# A nanobody against a winged helix-turn-helix regulator

The starting design was a nanobody modelled against a winged helix-turn-helix transcriptional regulator from Alicyclobacillus, with all three CDR loops touching a largely helical surface. The structures and outcomes here are all model predictions, and none was tested by experiment.

Target sequence: MMAAKQTALSERQLDVLNCIKEHVQANGYPPTTREIGEILNMKSTSTVHQHLGRLRDKGYVDWIDGAPRTLRIVK

Starting nanobody: QVQLQESGGGLVQPGGSLRLSCAASGSGATILAMGWYRQAPGKQREQVATITRSGSTNYADSVKGRFTISRDNAKNTVYLQMNSLKPEDTAVYYCNAKWVELGEPLQDSWGQGTQVTVSS

Predicted complex (target, then binder):
């Protein structure tokens, strides 16, 4: 049986979630993956995409594939 | 527009310390992240340390444990405390801000650069 803390966000996943929240708050629309990477100074957009996927699997965010700037916070 | 003013560079002996400051100004903009980059002669500019509005930090491996970035949100100012300086830390250090205005894409501003020289 998995403990609840095993499904908690990593430090970097929390950084990504906070980045999305702050960008929406400041600009009125969500950031792109490139913008998240630039703000957090991450090495690649594929790293950002991996974190977004895990956040989606855990129910924190969603988006519409193929539609730009549709990233949003669910929880 | 965000404008940046750097200070605190200079000449220091190996093992010494310096503190860099970068003050940001500009109305209508929200700064989402600030940081320091450096460029040695003949080398590409590299990330040193960054900090987001929420306090998330990222450091280059070469400076971890020696440099500390901090931010004073009330003054829109970031600081880089550089301890245990080595000759290989010699470079021009540039401040960067990543910012937005309502309805505009993410923007970058850069400072003029401040020279840090660690003499052997």
């Amino acid at each position: 049986m998995m403990a609840a803390k095993q499904t908690a966000l990593s430090e970097r996943q929390l950084d990504v979630l906070n980045c999305i929240k702050e960008h929406v708050q400041a600009n009125g629309y969500p950031p792109t993956t490139r913008e998240i990477g630039e703000i957090l100074n991450m090495k690649s957009t594929s790293t950002v995409h991996q974190h977004l996927g895990r956040l989606r699997d855990k129910g924190y965010v969603d988006w519409i594939d193929g539609a730009p700037r549709t990233l949003r916070i669910v929880k | 527009q965000v404008q940046l003013q750097e200070s605190g560079g200079g000449l220091v002996q190996p093992g010494g310390s310096l503190r860099l400051s970068c003050a940001a100004s500009g109305s209508g903009a929200t700064i989402l992240a600030m940081g320091w980059y450096r460029q040695a002669p003949g080398k590409q500019r590299e990330q040193v340390a960054t900090i987001t509005r929420s306090g998330s930090t990222n450091y280059a491996d070469s400076v971890k444990g020696r440099f500390t970035i901090s931010r004073d949100n009330a003054k829109n100012t970031v600081y880089l405390q550089m301890n245990s300086l080595k000759p290989e830390d010699t470079a021009v250090y540039y401040c960067n801000a990543k910012w937005v205005e309502l309805g505009e894409p993410l923007q970058d501003s850069w400072g003029q650069g401040t020279q840090v020289t660690v003499s052997s």

Residues are numbered sequentially along each chain, without an antibody numbering scheme. In CDR1, Leu32 and Ala33 lay against the target's Ile39. CDR2 ran past the target's Asp15, Glu22 and Leu40, while framework Gln47 hydrogen-bonded to the target's loop residue Asn41. CDR3 stretched from the target's Ala26, Asn27 and Tyr29 to the helix carrying Glu35, Glu38 and Ile39.

## CDR2 and the flanks of CDR3

Trial 1 made S54H in CDR2, where the backbone of Ser54 hydrogen-bonded to the target's Glu22. Predicted affinity fell. The model could not place the variant with confidence, so its contacts are unknown, but a ring may be too bulky this close to the helix.

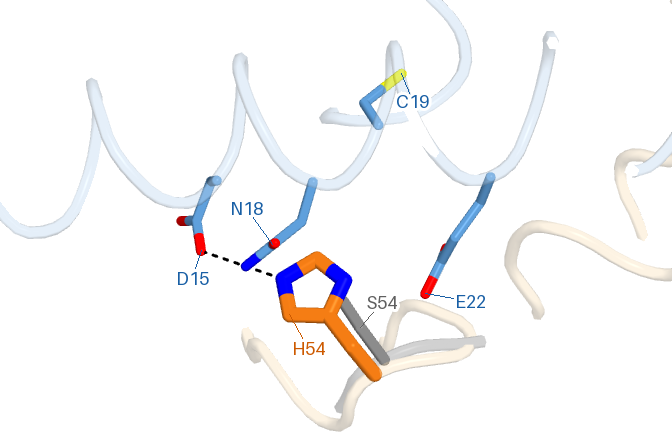
S54H near target Asp15, Asn18, Cys19 and Glu22, with the old side chain gray, the new one orange and target residues blue. These views use one predicted model apiece and draw its polar contacts as dashes; only those that persist from model to model count as bonds in the text.

Trial 2 combined N58H in CDR2 with P105Y in CDR3. Asn58 had hydrogen-bonded to the target backbone at Leu40 and Asn41, and Pro105 had grazed the target's Tyr29 and Glu35. The modelled interaction was about as strong as before. His58 only brushed the target's Arg12, and Tyr105 remained peripheral, suggesting that the Asn58 bonds were dispensable.

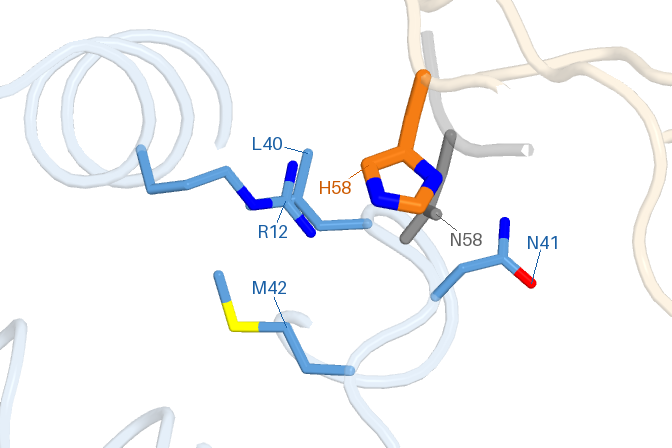
N58H with target Arg12, Leu40, Asn41 and Met42.

In trial 3, L106F replaced a CDR3 leucine that rested against the target's Glu35, Glu38 and Ile39. The variant was predicted to bind more weakly. No reliable pose emerged; perhaps a flat, rigid ring could not fit where the branched leucine had.

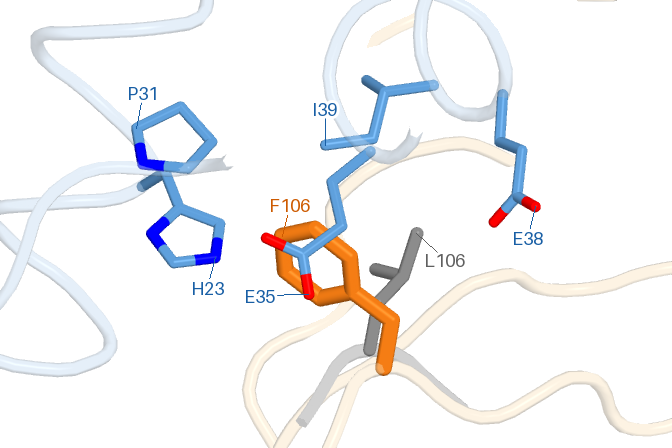
L106F, laid onto the earlier design's pose, with target His23, Pro31, Glu35, Glu38 and Ile39.

Trial 4 tested N58L, again removing the side chain that bonded to the target backbone at Leu40 and Asn41. Predicted affinity hardly moved. Leu58 leaned on Leu40, and the binder's Tyr37 and Thr50 took over from Gln47 in hydrogen-bonding to Asn41. Such alternative partners may explain the tolerance at position 58.

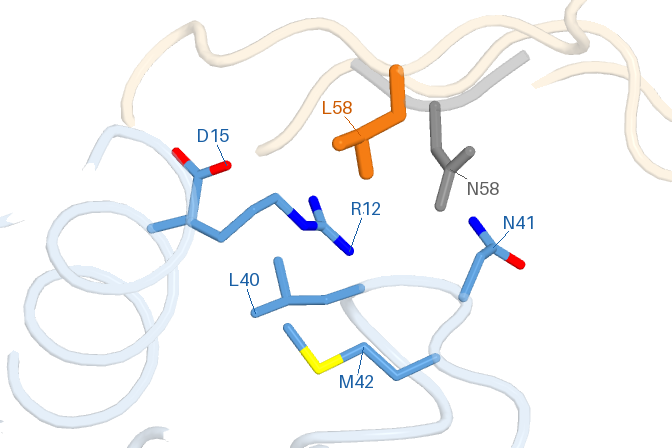
N58L with target Arg12, Asp15, Leu40, Asn41 and Met42.

Trial 5, T57Q, changed a CDR2 threonine that only skimmed the target's Arg12. By the model, the variant was about as likely to bind. Gln57 found no lasting partner, as expected of a position at the margin of the interface.

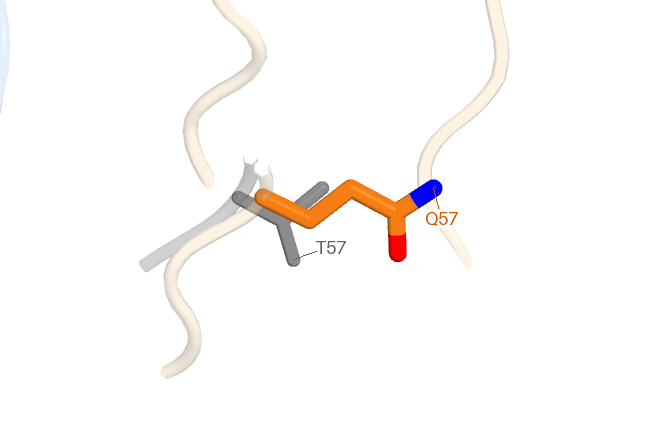
T57Q, with no target residue near enough to be drawn.

Trial 6 introduced V100L in CDR3, where valine sat against the target's Ala26 and Asn27. The modelled interaction got weaker, and the pose became uncertain. Leucine reaches farther than valine and may have crowded this end of the helix. The starting design was still the running best.

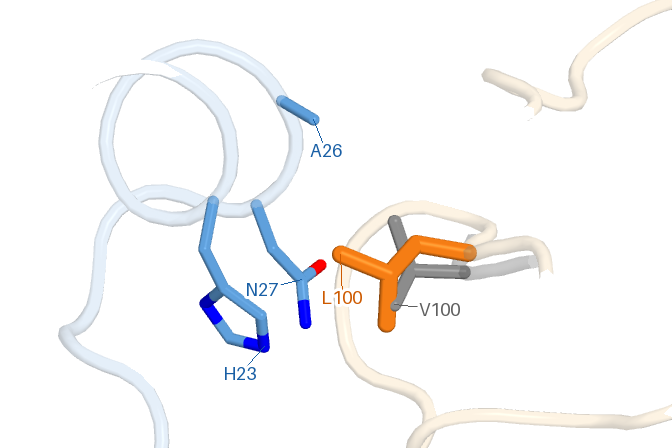
V100L with target His23, Ala26 and Asn27.

## The CDR3 tip and CDR1

In trial 7, E104S shortened a CDR3 residue that hydrogen-bonded through its backbone to the target's Asn27 and Tyr29. Predicted affinity rose, and this design became the running best. Ser104 kept both bonds, while neighboring Gly103 gained a backbone-to-backbone bond with Asn27; in CDR2, Thr52 met the target's Leu40 and Ser54 lost its bond to Glu22. A small, neutral side chain may have let the loop settle closer.

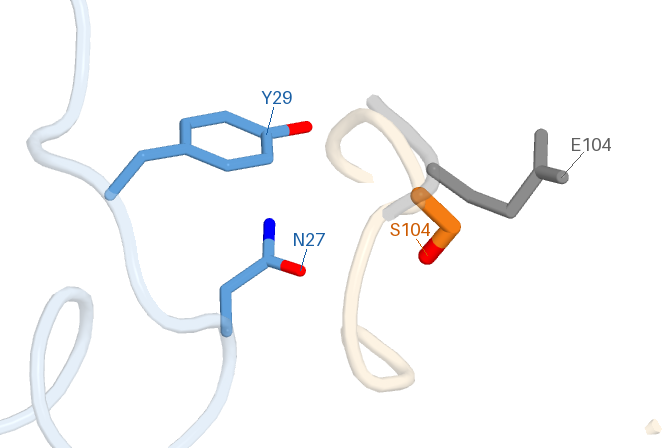
E104S with target Asn27 and Tyr29.

Trial 8 made A33P in CDR1, at an alanine touching the target's Ile39. Predicted affinity dropped sharply, and the model found no convincing arrangement for the complex. Proline restricts the backbone and lacks an amide hydrogen, so it may have distorted the base of the loop.

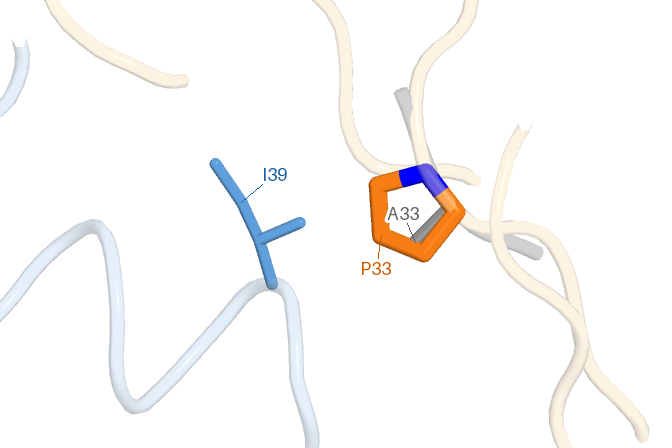
A33P with target Ile39.

Trial 9, L102S, trimmed a CDR3 leucine lying against the target's Asn27. The modelled interaction was essentially unchanged. Ser102 made only a glancing contact with Asn27, while the binder's Ser54 regained hydrogen bonding to Glu22 and Thr52 loosened its hold. The leucine's hydrophobic bulk apparently contributed little.

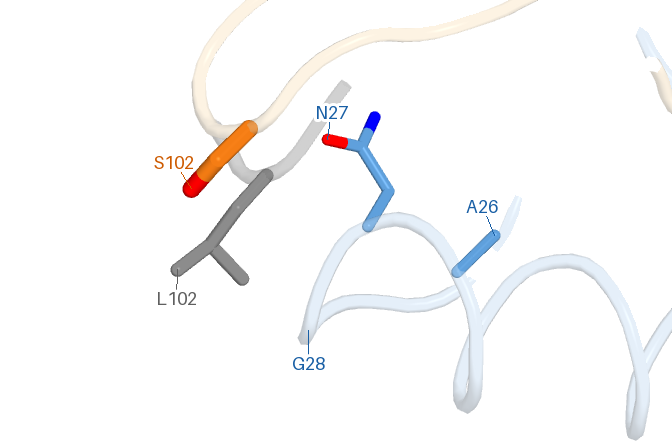
L102S with target Ala26, Asn27 and Gly28.

Trial 10 placed G103W at the glycine whose backbone bonded to the target's Asn27. This variant was less likely to bind, by the model. Trp103 preserved that bonding and added contact with the target's Gly28 and Tyr29, so the contacts do not explain the decline. The large ring may have been costly for the loop to accommodate.

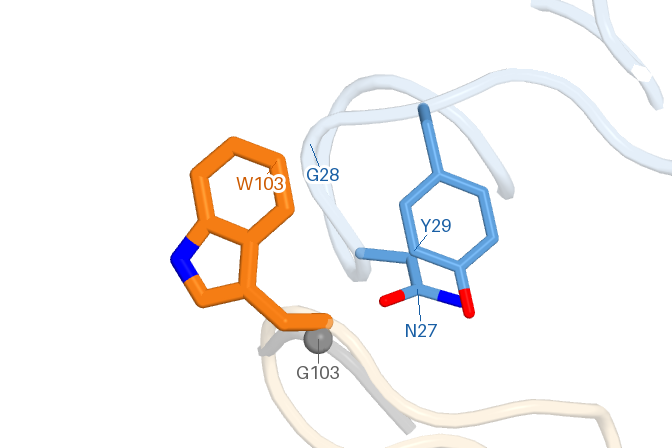
G103W with target Asn27, Gly28 and Tyr29.

## CDR2 and CDR3 around Leu40, Glu22 and Asn27

Trial 11 tried T52I in CDR2, where threonine now touched the target's Ile39 and Leu40. Predicted affinity stayed level. Ile52 contacted Asp15 and Leu40 instead, but the binder's Leu32 lost contact with His23 and Asn58 lost its bond to Asn41. Gains and losses may have cancelled.

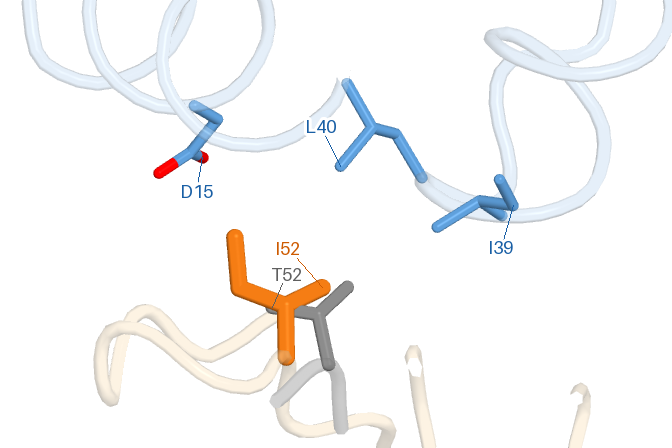
T52I with target Asp15, Ile39 and Leu40.

In trial 12, S54Y replaced a serine that by then only brushed the target's Asn18 and Glu22. Predicted affinity decreased. Tyr54 made fuller contact with both, but the binder's Thr52 came away from Ile39 and Leu40, and Gly103 lost its backbone-to-backbone bond with Asn27. As with histidine, a ring here may have pushed the binder out of position.

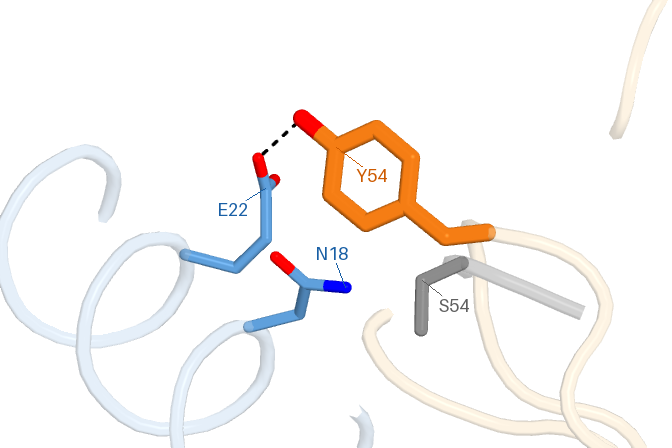
S54Y with target Asn18 and Glu22.

Trial 13 paired V100M with E101Y in CDR3. Val100 had rested on the target's Ala26 and Asn27, which Glu101 touched only lightly. The pair was predicted to bind more weakly and gave no trustworthy pose. Neither substitution can be blamed alone, although the result agreed with V100L in suggesting little room for a longer side chain at position 100.

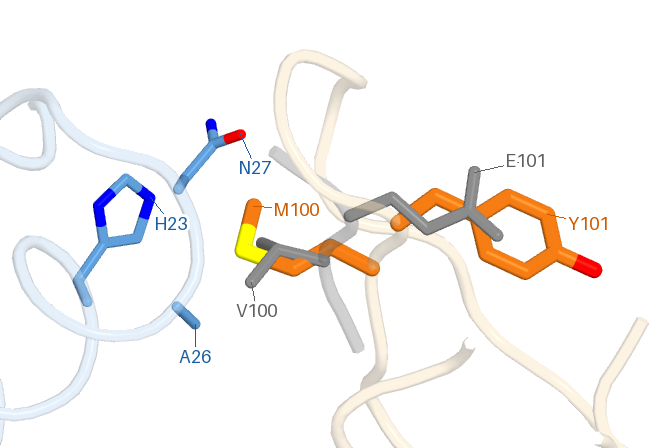
V100M and E101Y with target His23, Ala26 and Asn27.

Trial 14 made L102R, at the leucine beside the target's Asn27. The modelled interaction got stronger, so the substitution joined E104S in the running best. Arg102 kept the Asn27 contact and the binder's Ser54 recovered its backbone bond to Glu22, though Gly103 lost its backbone-to-backbone bond. No salt bridge appeared, leaving the cause unclear. Arginine may suit this polar edge by preserving the contact that serine gave up while offering a water-friendly tip.

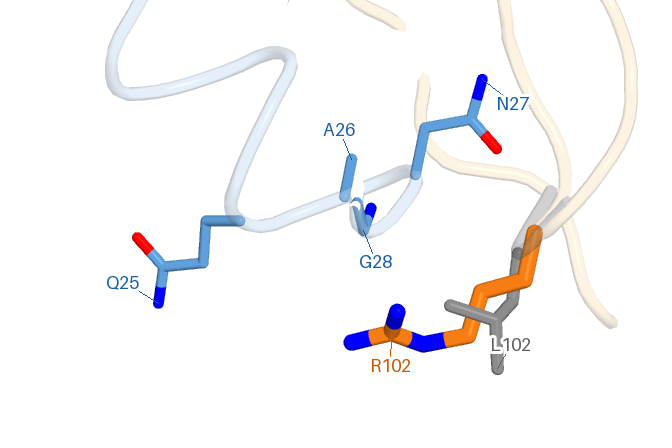
L102R with target Gln25, Ala26, Asn27 and Gly28.

Trial 15 tested T52L, at a threonine that now merely grazed the target's Ile39 and Leu40. Predicted affinity increased, and the substitution was carried forward. Leu52 lay against Asp15 and Leu40; the binder's Tyr37 bonded to Asn41 and Lys98 reached Ile39, while Asn58 lost its bonds to the target backbone. Isoleucine had touched the same partners without benefit, so leucine's different branching, or the presence of Arg102, may have mattered more than hydrophobicity alone.

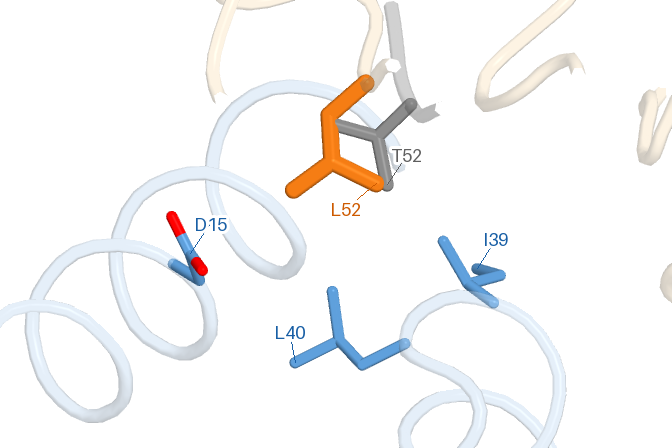
T52L with target Asp15, Ile39 and Leu40.

Trial 16 combined G103E and Q107G in CDR3. The backbone of Gly103 bonded to the target's Asn27, whereas Gln107 had no consistent target contact. The variant was predicted to bind more tightly and became the running best. Glu103 restored the backbone-to-backbone bond with Asn27 and lay against Tyr29, while Gly107 stayed clear of the target. The binder's Ala33 regained Ile39, Leu106 lost a backbone bond to Glu35, and Asp108 was no longer close to the like-charged Glu38. Relief of that repulsion may have helped. Tryptophan had also reached Tyr29, so that contact alone is an unlikely explanation, and neither substitution can be credited separately.

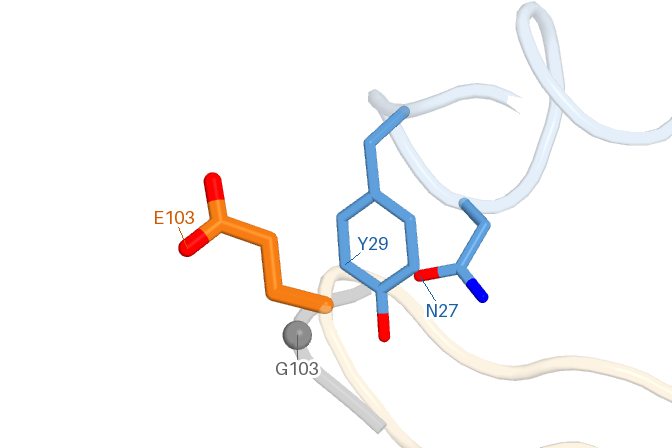
G103E with target Asn27 and Tyr29.

## The whole interface

The best design overall came from trial 16 and carried T52L, L102R, G103E, S104 from E104S, and Q107G. Its modelled interface was confident, and it was predicted to bind far more tightly than the starting design.

Final nanobody: QVQLQESGGGLVQPGGSLRLSCAASGSGATILAMGWYRQAPGKQREQVATILRSGSTNYADSVKGRFTISRDNAKNTVYLQMNSLKPEDTAVYYCNAKWVERESPLGDSWGQGTQVTVSS

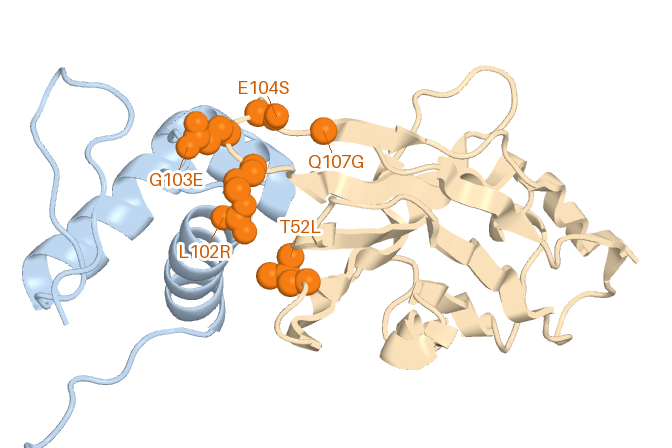
The final complex, with the target pale blue, the binder pale orange and side chains that differ from the start as orange spheres.

The predictions favor a binder that surrounds the target's Ile39 and Leu40 with aliphatic side chains: Leu32, Ala33, Leu52 and Leu106, joined by the stem of Lys98. At the target's Asn27 and Tyr29, they favor backbone hydrogen bonds from positions 103 and 104, with a small serine at 104, a compact valine at 100 and arginine at 102. Glu103 is supported only together with Gly107. Polar side chains complete the interface, with Tyr37 and Gln47 bonding to the target's Asn41 and Ser56 to Asp15, while positions 57 and 58 appear tolerant.

The predictions disfavor proline at 33, longer side chains at 100, and the aromatic rings tried at 54, 103 and 106. On this target, they reward side chains that fit the existing pose more than bulk that simply adds contact.